# Reshaping a nanobody against a DUF2249 domain

The target was a DUF2249 domain-containing protein from unclassified Gammaproteobacteria, and the sequence used may be just one domain of it. The site comprised two helical stretches, the loops after them and the C-terminal tail.

Target sequence: MPHFPENPLANMAFDPSAIDRTIDLDEPDETAALAQVERLIAEAPPGQCLLLRFPPATGDGRETLFQPLGRFLLEARRAGRIARCLPAADGAGYVIALPASSESD

Starting binder, a nanobody (VHH): QVQLQESGGGLVQPGGSLRLSCAASGRTSHTLALGWFRQAPGKGREFVASIFALTGGADYTDSVKGRFTISRDNAKNTMYLQMNNLKPEDTATYYCARLRRGRTVGDVEGYDHWGQGTQVTVSS

Predicted starting complex, target first:
Amino acid sequence: MPHFPENPLANMAFDPSAIDRTIDLDEPDETAALAQVERLIAEAPPGQCLLLRFPPATGDGRETLFQPLGRFLLEARRAGRIARCLPAADGAGYVIALPASSESD
Amino acid sequence: QVQLQESGGGLVQPGGSLRLSCAASGRTSHTLALGWFRQAPGKGREFVASIFALTGGADYTDSVKGRFTISRDNAKNTMYLQMNNLKPEDTATYYCARLRRGRTVGDVEGYDHWGQGTQVTVSS
């Protein structure tokens, strides 16, 4: 059984059914896909909830974005760039929530 | 607060090169992206280049593509703009700034914490 090291919903109060945008990540290069996600995180409106989708496992041994995007999103959450992340139930996506406001300086 | 300071400007002949630096100090941990803008006399500030904090993904205005390269050194909290093959139309005060959340990298009104600027003059 897959094990996720944290429950991102434990620290958040929002309705996952309120997805604002669904983004299909069809970029084949892992580095390019992560750059696309970083742009989405920076440019999305405060408080927006995004569903990031990527191609599912095909059984041919090709790795999906599940692991590398998961590691990236957890690091982004730790740095305060996103408020939470939750894997999609089918393992082929992530729901992320952007912080409600920019850091005040 | 984050503070940004530009350096590295100067007078250079057409075809020459300069490297600008943007040193960041203070609270930098939540920076999403940094950008370079320039302002020629009598004009507004225009986008030149931007770089994202985690992946280093970069964007450039069309007129500098292939001539300018943006980069960063996270250990020094410093962003650089390498400007090659400089032209008289590159003459401007160059500013660095921090992208606000929810704004597009090319939008001057989407940036804050502007530095004081460094002058680049390209002249025979």
């Amino acid at each position: 059984m897959p094990h996720f090291p944290e429950n991102p919903l434990a620290n958040m109060a929002f309705d996952p059914s309120a997805i604002d945008r669904t983004i299909d990540l069809d970029e084949p290069d892992e580095t390019a896909a992560l750059a696309q996600v970083e742009r989405l995180i920076a440019e999305a409106p405060p408080g927006q909830c995004l569903l990031l989708r990527f191609p599912p496992a095909t059984g041919d041994g090709r790795e999906t974005l599940f692991q590398p995007l998961g590691r990236f999103l957890l690091e982004a959450r730790r740095a305060g760039r996103i408020a939470r992340c939750l894997p999609a139930a089918d393992g082929a996506g992530y729901v992320i929530a952007l912080p409600a406001s920019s850091e005040s300086d | 607060q984050v503070q940004l300071q530009e350096s590295g400007g100067g007078l250079v002949q057409p075809g020459g090169s300069l490297r600008l630096s943007c040193a960041a100090s203070g609270r930098t941990s939540h920076t999403l992206a940094l950008g370079w803008f320039r302002q020629a006399p009598g004009k507004g500030r225009e986008f030149v280049a931007s770089i994202f904090a985690l992946t280093g993904g970069a964007d450039y205005t069309d007129s500098v593509k292939g001539r300018f390269t943006i980069s960063r050194d996270n250990a020094k909290n410093t962003m650089y703009l390498q400007m090659n093959n400089l032209k008289p139309e590159d003459t401007a005060t160059y500013y660095c700034a921090r992208l606000r959340r929810g704004r597009t990298v090319g939008d001057v009104e989407g940036y804050d914490h502007w530095g004081q600027g460094t002058q680049v003059t390209v002249s025979s």

Nothing was measured experimentally: all structures and binding effects were computational predictions. Residues are numbered sequentially along each chain, not by an antibody scheme.

At the start, the binder's CDR2 loop lay against target L34, A35, E38, R39, A42 and F72. CDR1 met the region around target R81, and CDR3 reached target A42, E43 and the tail. Each mutant was built on the baseline, the best design up to that point, and compared with it.

## 1. Mutant F52->W, T104->R

With F52->W and T104->R on the binder, predicted affinity decreased. In CDR2, W52 rested on target E38, R39 and A42 as phenylalanine had, while CDR3 position 104 still only grazed target E43. Binder T55 gained contact with target F72, but binder V105 lost its backbone hydrogen bond to E43. Either larger side chain may have nudged the loops.

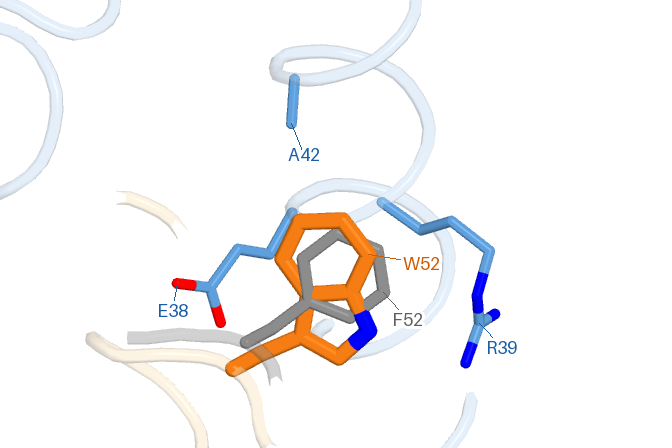
F52->W beside target E38, R39 and A42, with the old side chain gray, the new one orange and target residues blue. These views use one predicted model apiece and draw its polar contacts as dashes; some don't hold up in repeat predictions, and the text doesn't count them.

## 2. Mutant S29->N, R103->I

The binder was altered by S29->N and R103->I, and its predicted grip loosened greatly. The mutant could not be placed reliably on the target. S29 in CDR1 had only brushed target A79 and R81, and R103 in CDR3 target A42 and E43. Such light contacts do not explain the result.

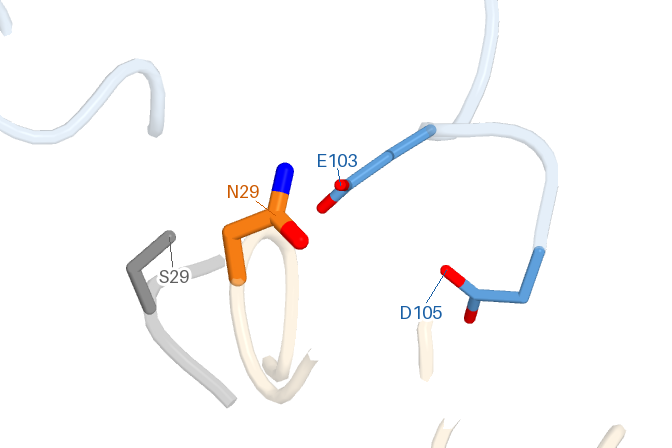
S29->N overlaid on the baseline pose, with target E103 and D105.

## 3. Mutant L32->Q, F52->G, D59->R

Predicted binding under L32->Q, F52->G and D59->R was severely impaired, leaving no dependable pose. Binder L32 had leaned on target A42 and R81, F52 had covered the helix, and D59 had formed a salt bridge with target R39. Adding polarity, deleting a ring and reversing a charge could each have hurt.

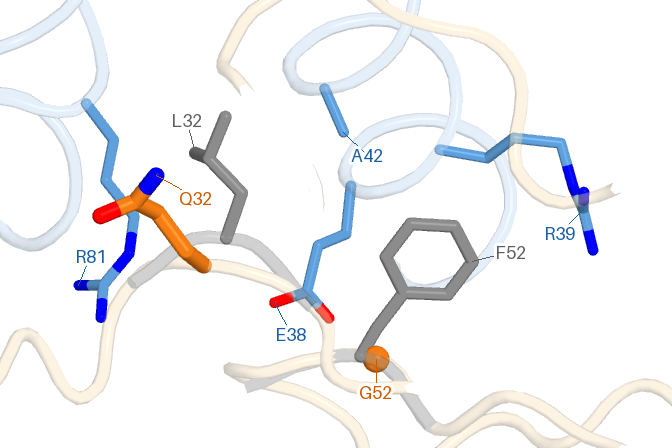
F52->G and L32->Q overlaid on the baseline pose, with target E38, R39, A42 and R81.

## 4. Mutant R27->Q, S29->D

With R27->Q and S29->D in CDR1, predicted affinity roughly matched the baseline. Q27 brushed target D105, where arginine had made no lasting contact, and D29 lost serine's faint contacts. Both positions seemed peripheral. The starting design remained the baseline.

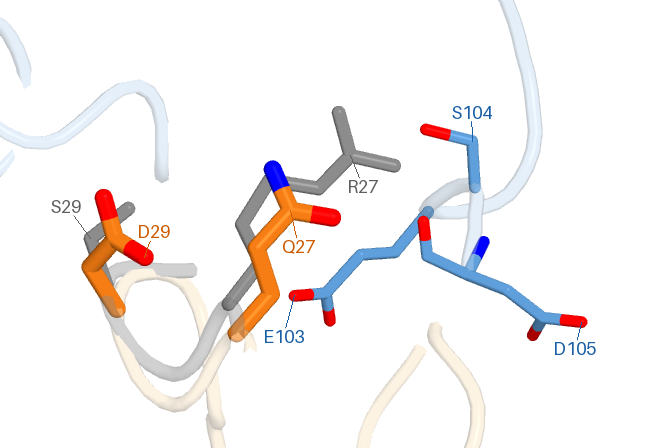
S29->D and R27->Q with target E103, S104 and D105.

## 5. Mutant L54->V, R101->P, V105->L

The substitutions L54->V, R101->P and V105->L greatly loosened the modelled grip, and no credible pose emerged. Binder L54 had nestled against target E38, F72 and R81, while V105 had bonded through its backbone to target E43. Binder R101 had touched target P99 and hydrogen-bonded to the R81 backbone. Proline cannot donate that bond and may also have distorted CDR3, though its share of the damage was unknown.

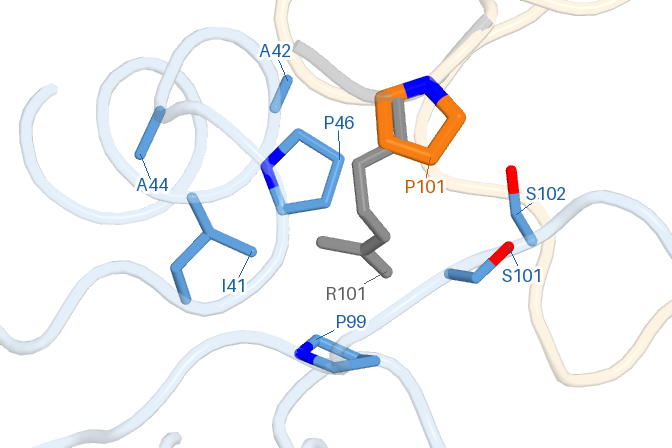
R101->P with target I41, A42, A44, P46, P99, S101 and S102.

## 6. Mutant L54->K, G102->N, H113->K

Under L54->K, G102->N and H113->K, predicted binding was badly impaired and the binder's placement became uncertain. Lysine put a charge where L54 had met target F72 and R81. Binder G102 had paired backbone to backbone with target A42, a close approach that may suit glycine best. H113 in CDR3 had merely skimmed target D105.

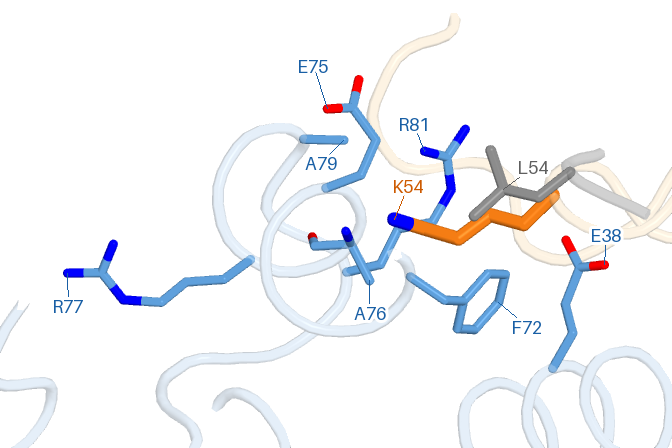
L54->K overlaid on the baseline pose, with target E38, F72, E75, A76, R77, A79 and R81.

## 7. Mutant S29->G, L32->P, T104->S

With S29->G, L32->P and T104->S, predicted affinity increased, and this mutant became the baseline. Binder P32 kept leucine's contacts with target A42 and R81, G29 made no lasting contact, and binder S104 still grazed target E43. Binder T31 and L54 lost interactions with R81, and V105 lost its bond to E43. The contacts therefore did not explain the gain, although proline may have stiffened CDR1 usefully.

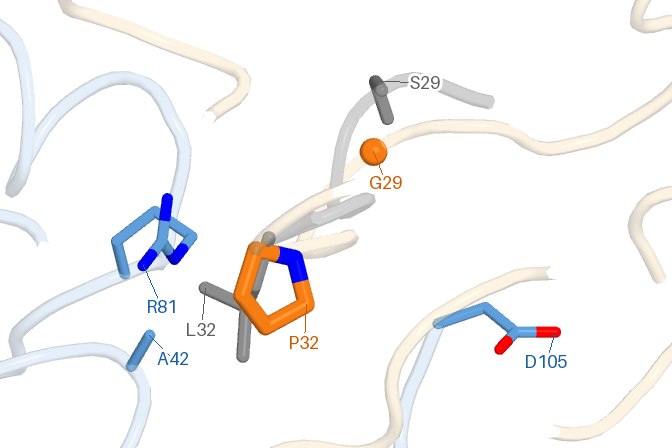
L32->P and S29->G with target A42, R81 and D105.

## 8. Mutant H30->N, L99->Y

The binder was altered by H30->N and L99->Y, and its predicted grip tightened. In CDR1, H30 had bonded to the backbones of target A79, G80 and D105, whereas N30 bonded to R81. In CDR3, L99 had made no stable contact, but Y99 lay against target A42 and hydrogen-bonded to its backbone. Binder T31 and V105 regained their bonds, while P32 left A42.

Tyrosine's ring and hydroxyl plausibly suited a small alanine with an accessible backbone, though the substitutions were not tested separately. Both were carried forward.

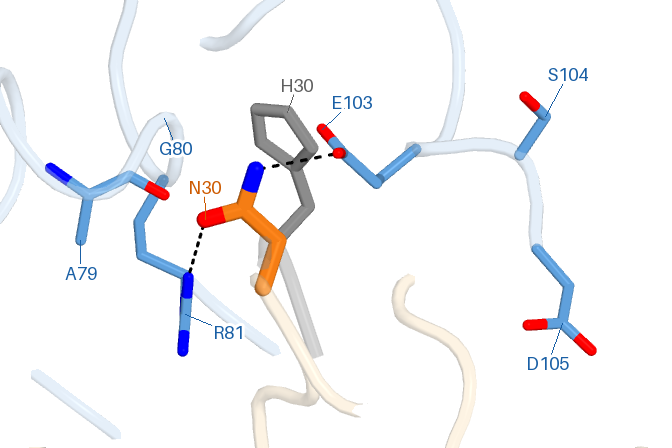
H30->N with target A79, G80, R81, E103, S104 and D105.

## 9. Mutant D59->E, V105->R

Predicted binding under D59->E and V105->R was strongly impaired. The salt bridge from binder D59 to target R39 disappeared, and the longer E59 sat near target E43. Binder R105 kept the backbone bond to E43 but approached R39. Each new side chain thus faced a like charge, suggesting repulsion.

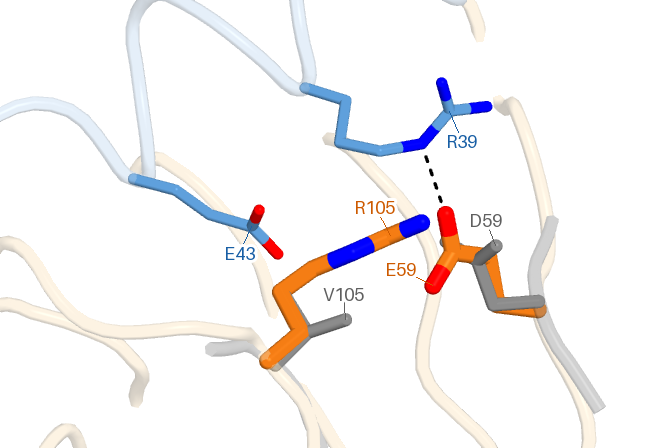
V105->R and D59->E with target R39 and E43.

## 10. Mutant R27->Y, F52->D

With R27->Y and F52->D, predicted affinity fell steeply and no trustworthy pose remained. Binder R27 had only brushed target D105. The likelier cause was D52, which replaced the ring covering target E38, R39 and A42 with a small acid beside the acidic E38.

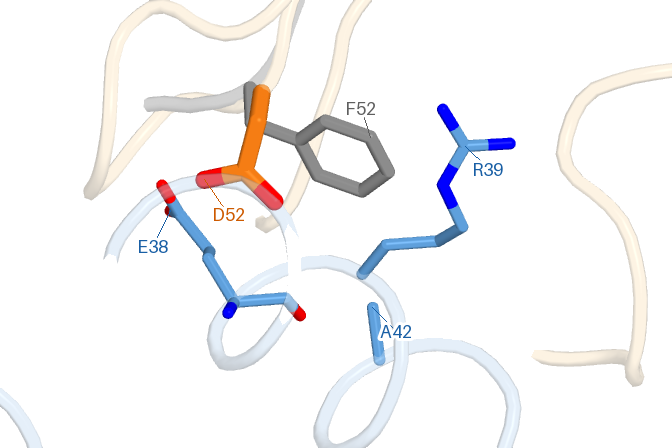
F52->D overlaid on the baseline pose, with target E38, R39 and A42.

## 11. Mutant L54->H, G102->N

The binder was altered by L54->H and G102->N, which greatly weakened its modelled grip. L54 by now lay against target E38, F72, E75 and A76. Histidine kept E38 but traded the others for R81, while binder T31 and P32 lost their hold on R81. Binder N102 preserved the backbone bond to target A42 and added contact with P46. The lost packing near F72 and the disturbed CDR1 may have outweighed these additions.

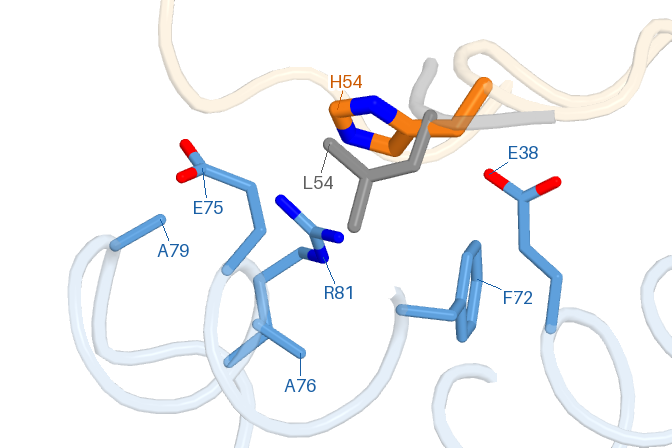
L54->H with target E38, F72, E75, A76, A79 and R81.

## 12. Mutant L54->V, Y99->K

Predicted binding under L54->V and Y99->K was impaired. The shorter V54 retained target E38 and F72 but no longer reached E75 or A76. Binder K99 still bonded to the target A42 backbone and gained a bond to target S104, yet lacked tyrosine's packing. Binder T31 and P32 lost R81, and T55 lost F72. New contacts from binder N30, P32 and R98 apparently did not compensate.

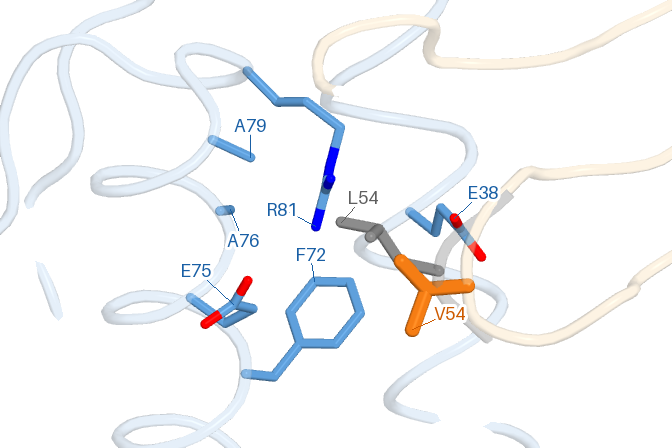
L54->V with target E38, F72, E75, A76, A79 and R81.

## 13. Mutant A53->S, S104->G

With A53->S and S104->G on the binder, predicted affinity was about level with the baseline. In CDR2, S53 kept the backbone bond to target E38 and added a hydrogen bond to R81, while G104 still grazed target E43. The new bond may only have repaid the cost of taking a hydroxyl out of water. Neither substitution was kept.

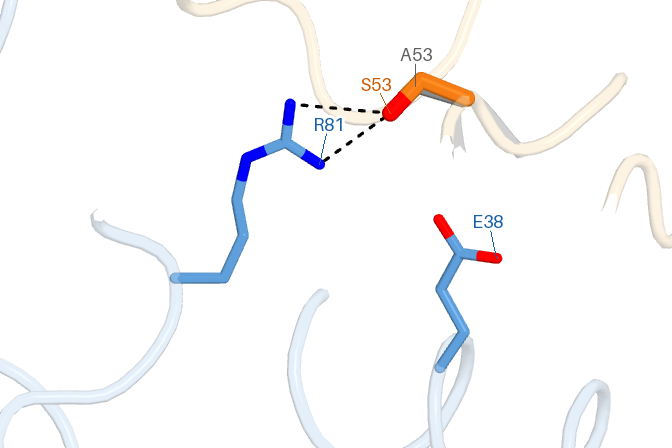
A53->S with target E38 and R81.

## 14. Mutant F52->K, G56->K, G102->V

The substitutions F52->K, G56->K and G102->V sharply loosened the predicted grip, with no convincing pose. Lysine replaced binder F52 beside the positive target R39, and also CDR2's G56, which had skimmed target E38. Branched valine may have crowded the backbone pairing with target A42. Their separate effects were unresolved.

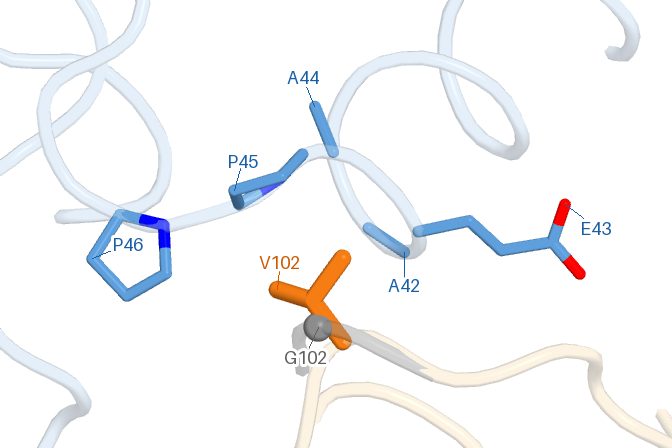
G102->V overlaid on the baseline pose, with target A42, E43, A44, P45 and P46.

## 15. Mutant F52->L, H113->N

Predicted binding under F52->L and H113->N was improved, giving a new baseline. Binder L52 stayed on target E38 and R39 but no longer reached A42, and N113 gave up histidine's slight contact with target D105. Binder V105 now packed against target E43. A compact hydrophobic residue at 52 may have let the loops settle better, although N113 could also have contributed.

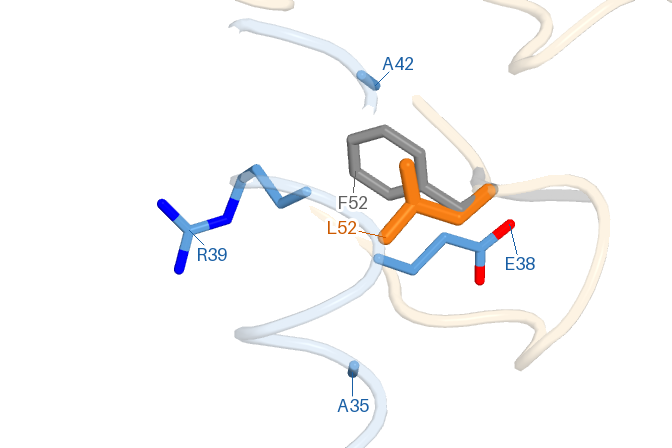
F52->L with target A35, E38, R39 and A42.

## 16. Mutant L52->G, L54->I

With L52->G and L54->I, predicted affinity dropped far below the baseline, and the pose was unreliable. Glycine removed the side chain covering target E38 and R39. Isoleucine branches closer to the backbone than leucine and may have fitted poorly against target F72, E75 and A76.

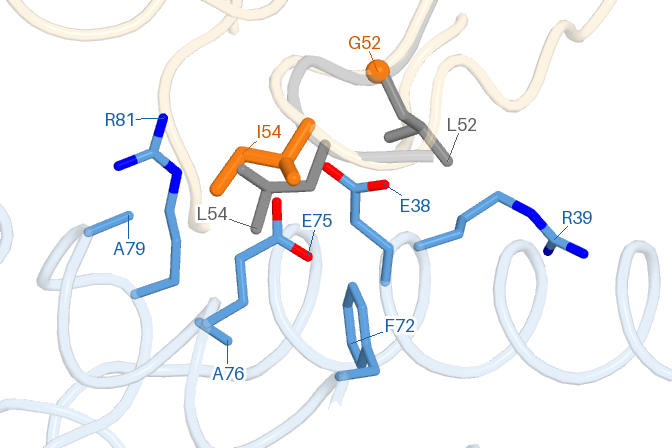
L54->I and L52->G overlaid on the baseline pose, with target E38, R39, F72, E75, A76, A79 and R81.

## What this target wants from a binder

Mutant 15 was the best design, carrying S29->G, H30->N, L32->P, F52->L, L99->Y, T104->S and H113->N. Its predicted binding was far better than the starting design's, and its interface was modelled with confidence.

Final sequence: QVQLQESGGGLVQPGGSLRLSCAASGRTGNTPALGWFRQAPGKGREFVASILALTGGADYTDSVKGRFTISRDNAKNTMYLQMNNLKPEDTATYYCARYRRGRSVGDVEGYDNWGQGTQVTVSS

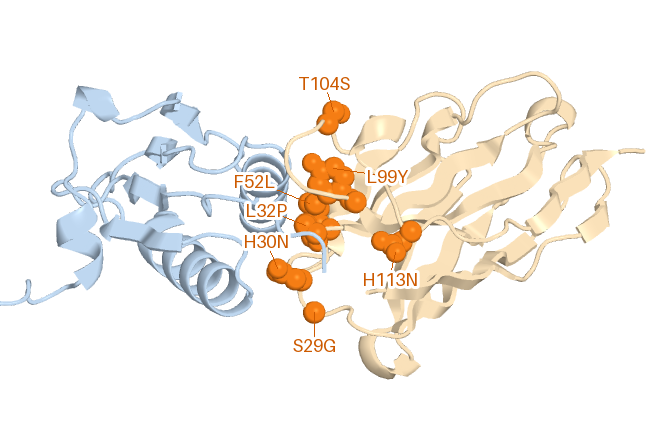
The final complex, with the target pale blue, the binder pale orange and side chains differing from the start as orange spheres.

Because substitutions came in groups, preferences at single positions remain inferences. In CDR2, the predictions favored a medium-sized hydrophobic residue at 52, leucine at 54 against the target F72 patch, and a short acid at 59 facing target R39. Target E38 anchored this loop, bonding to the backbones of binder A53, L54 and T55 and to the T55 hydroxyl.

In CDR3, the favored design used Y99 and G102 to engage the target A42 backbone, uncharged V105 against target E43, and R98 and R101 to hold the acidic tail. In CDR1, the T31 backbone bonded to target R81, and proline was accommodated at 32.

The predictions argued against glycine, charge or tryptophan at binder 52, replacing L54 or G102, and placing like charges near target R39 or E43. They favored close packing and intact backbone bonds over simply adding polar contacts.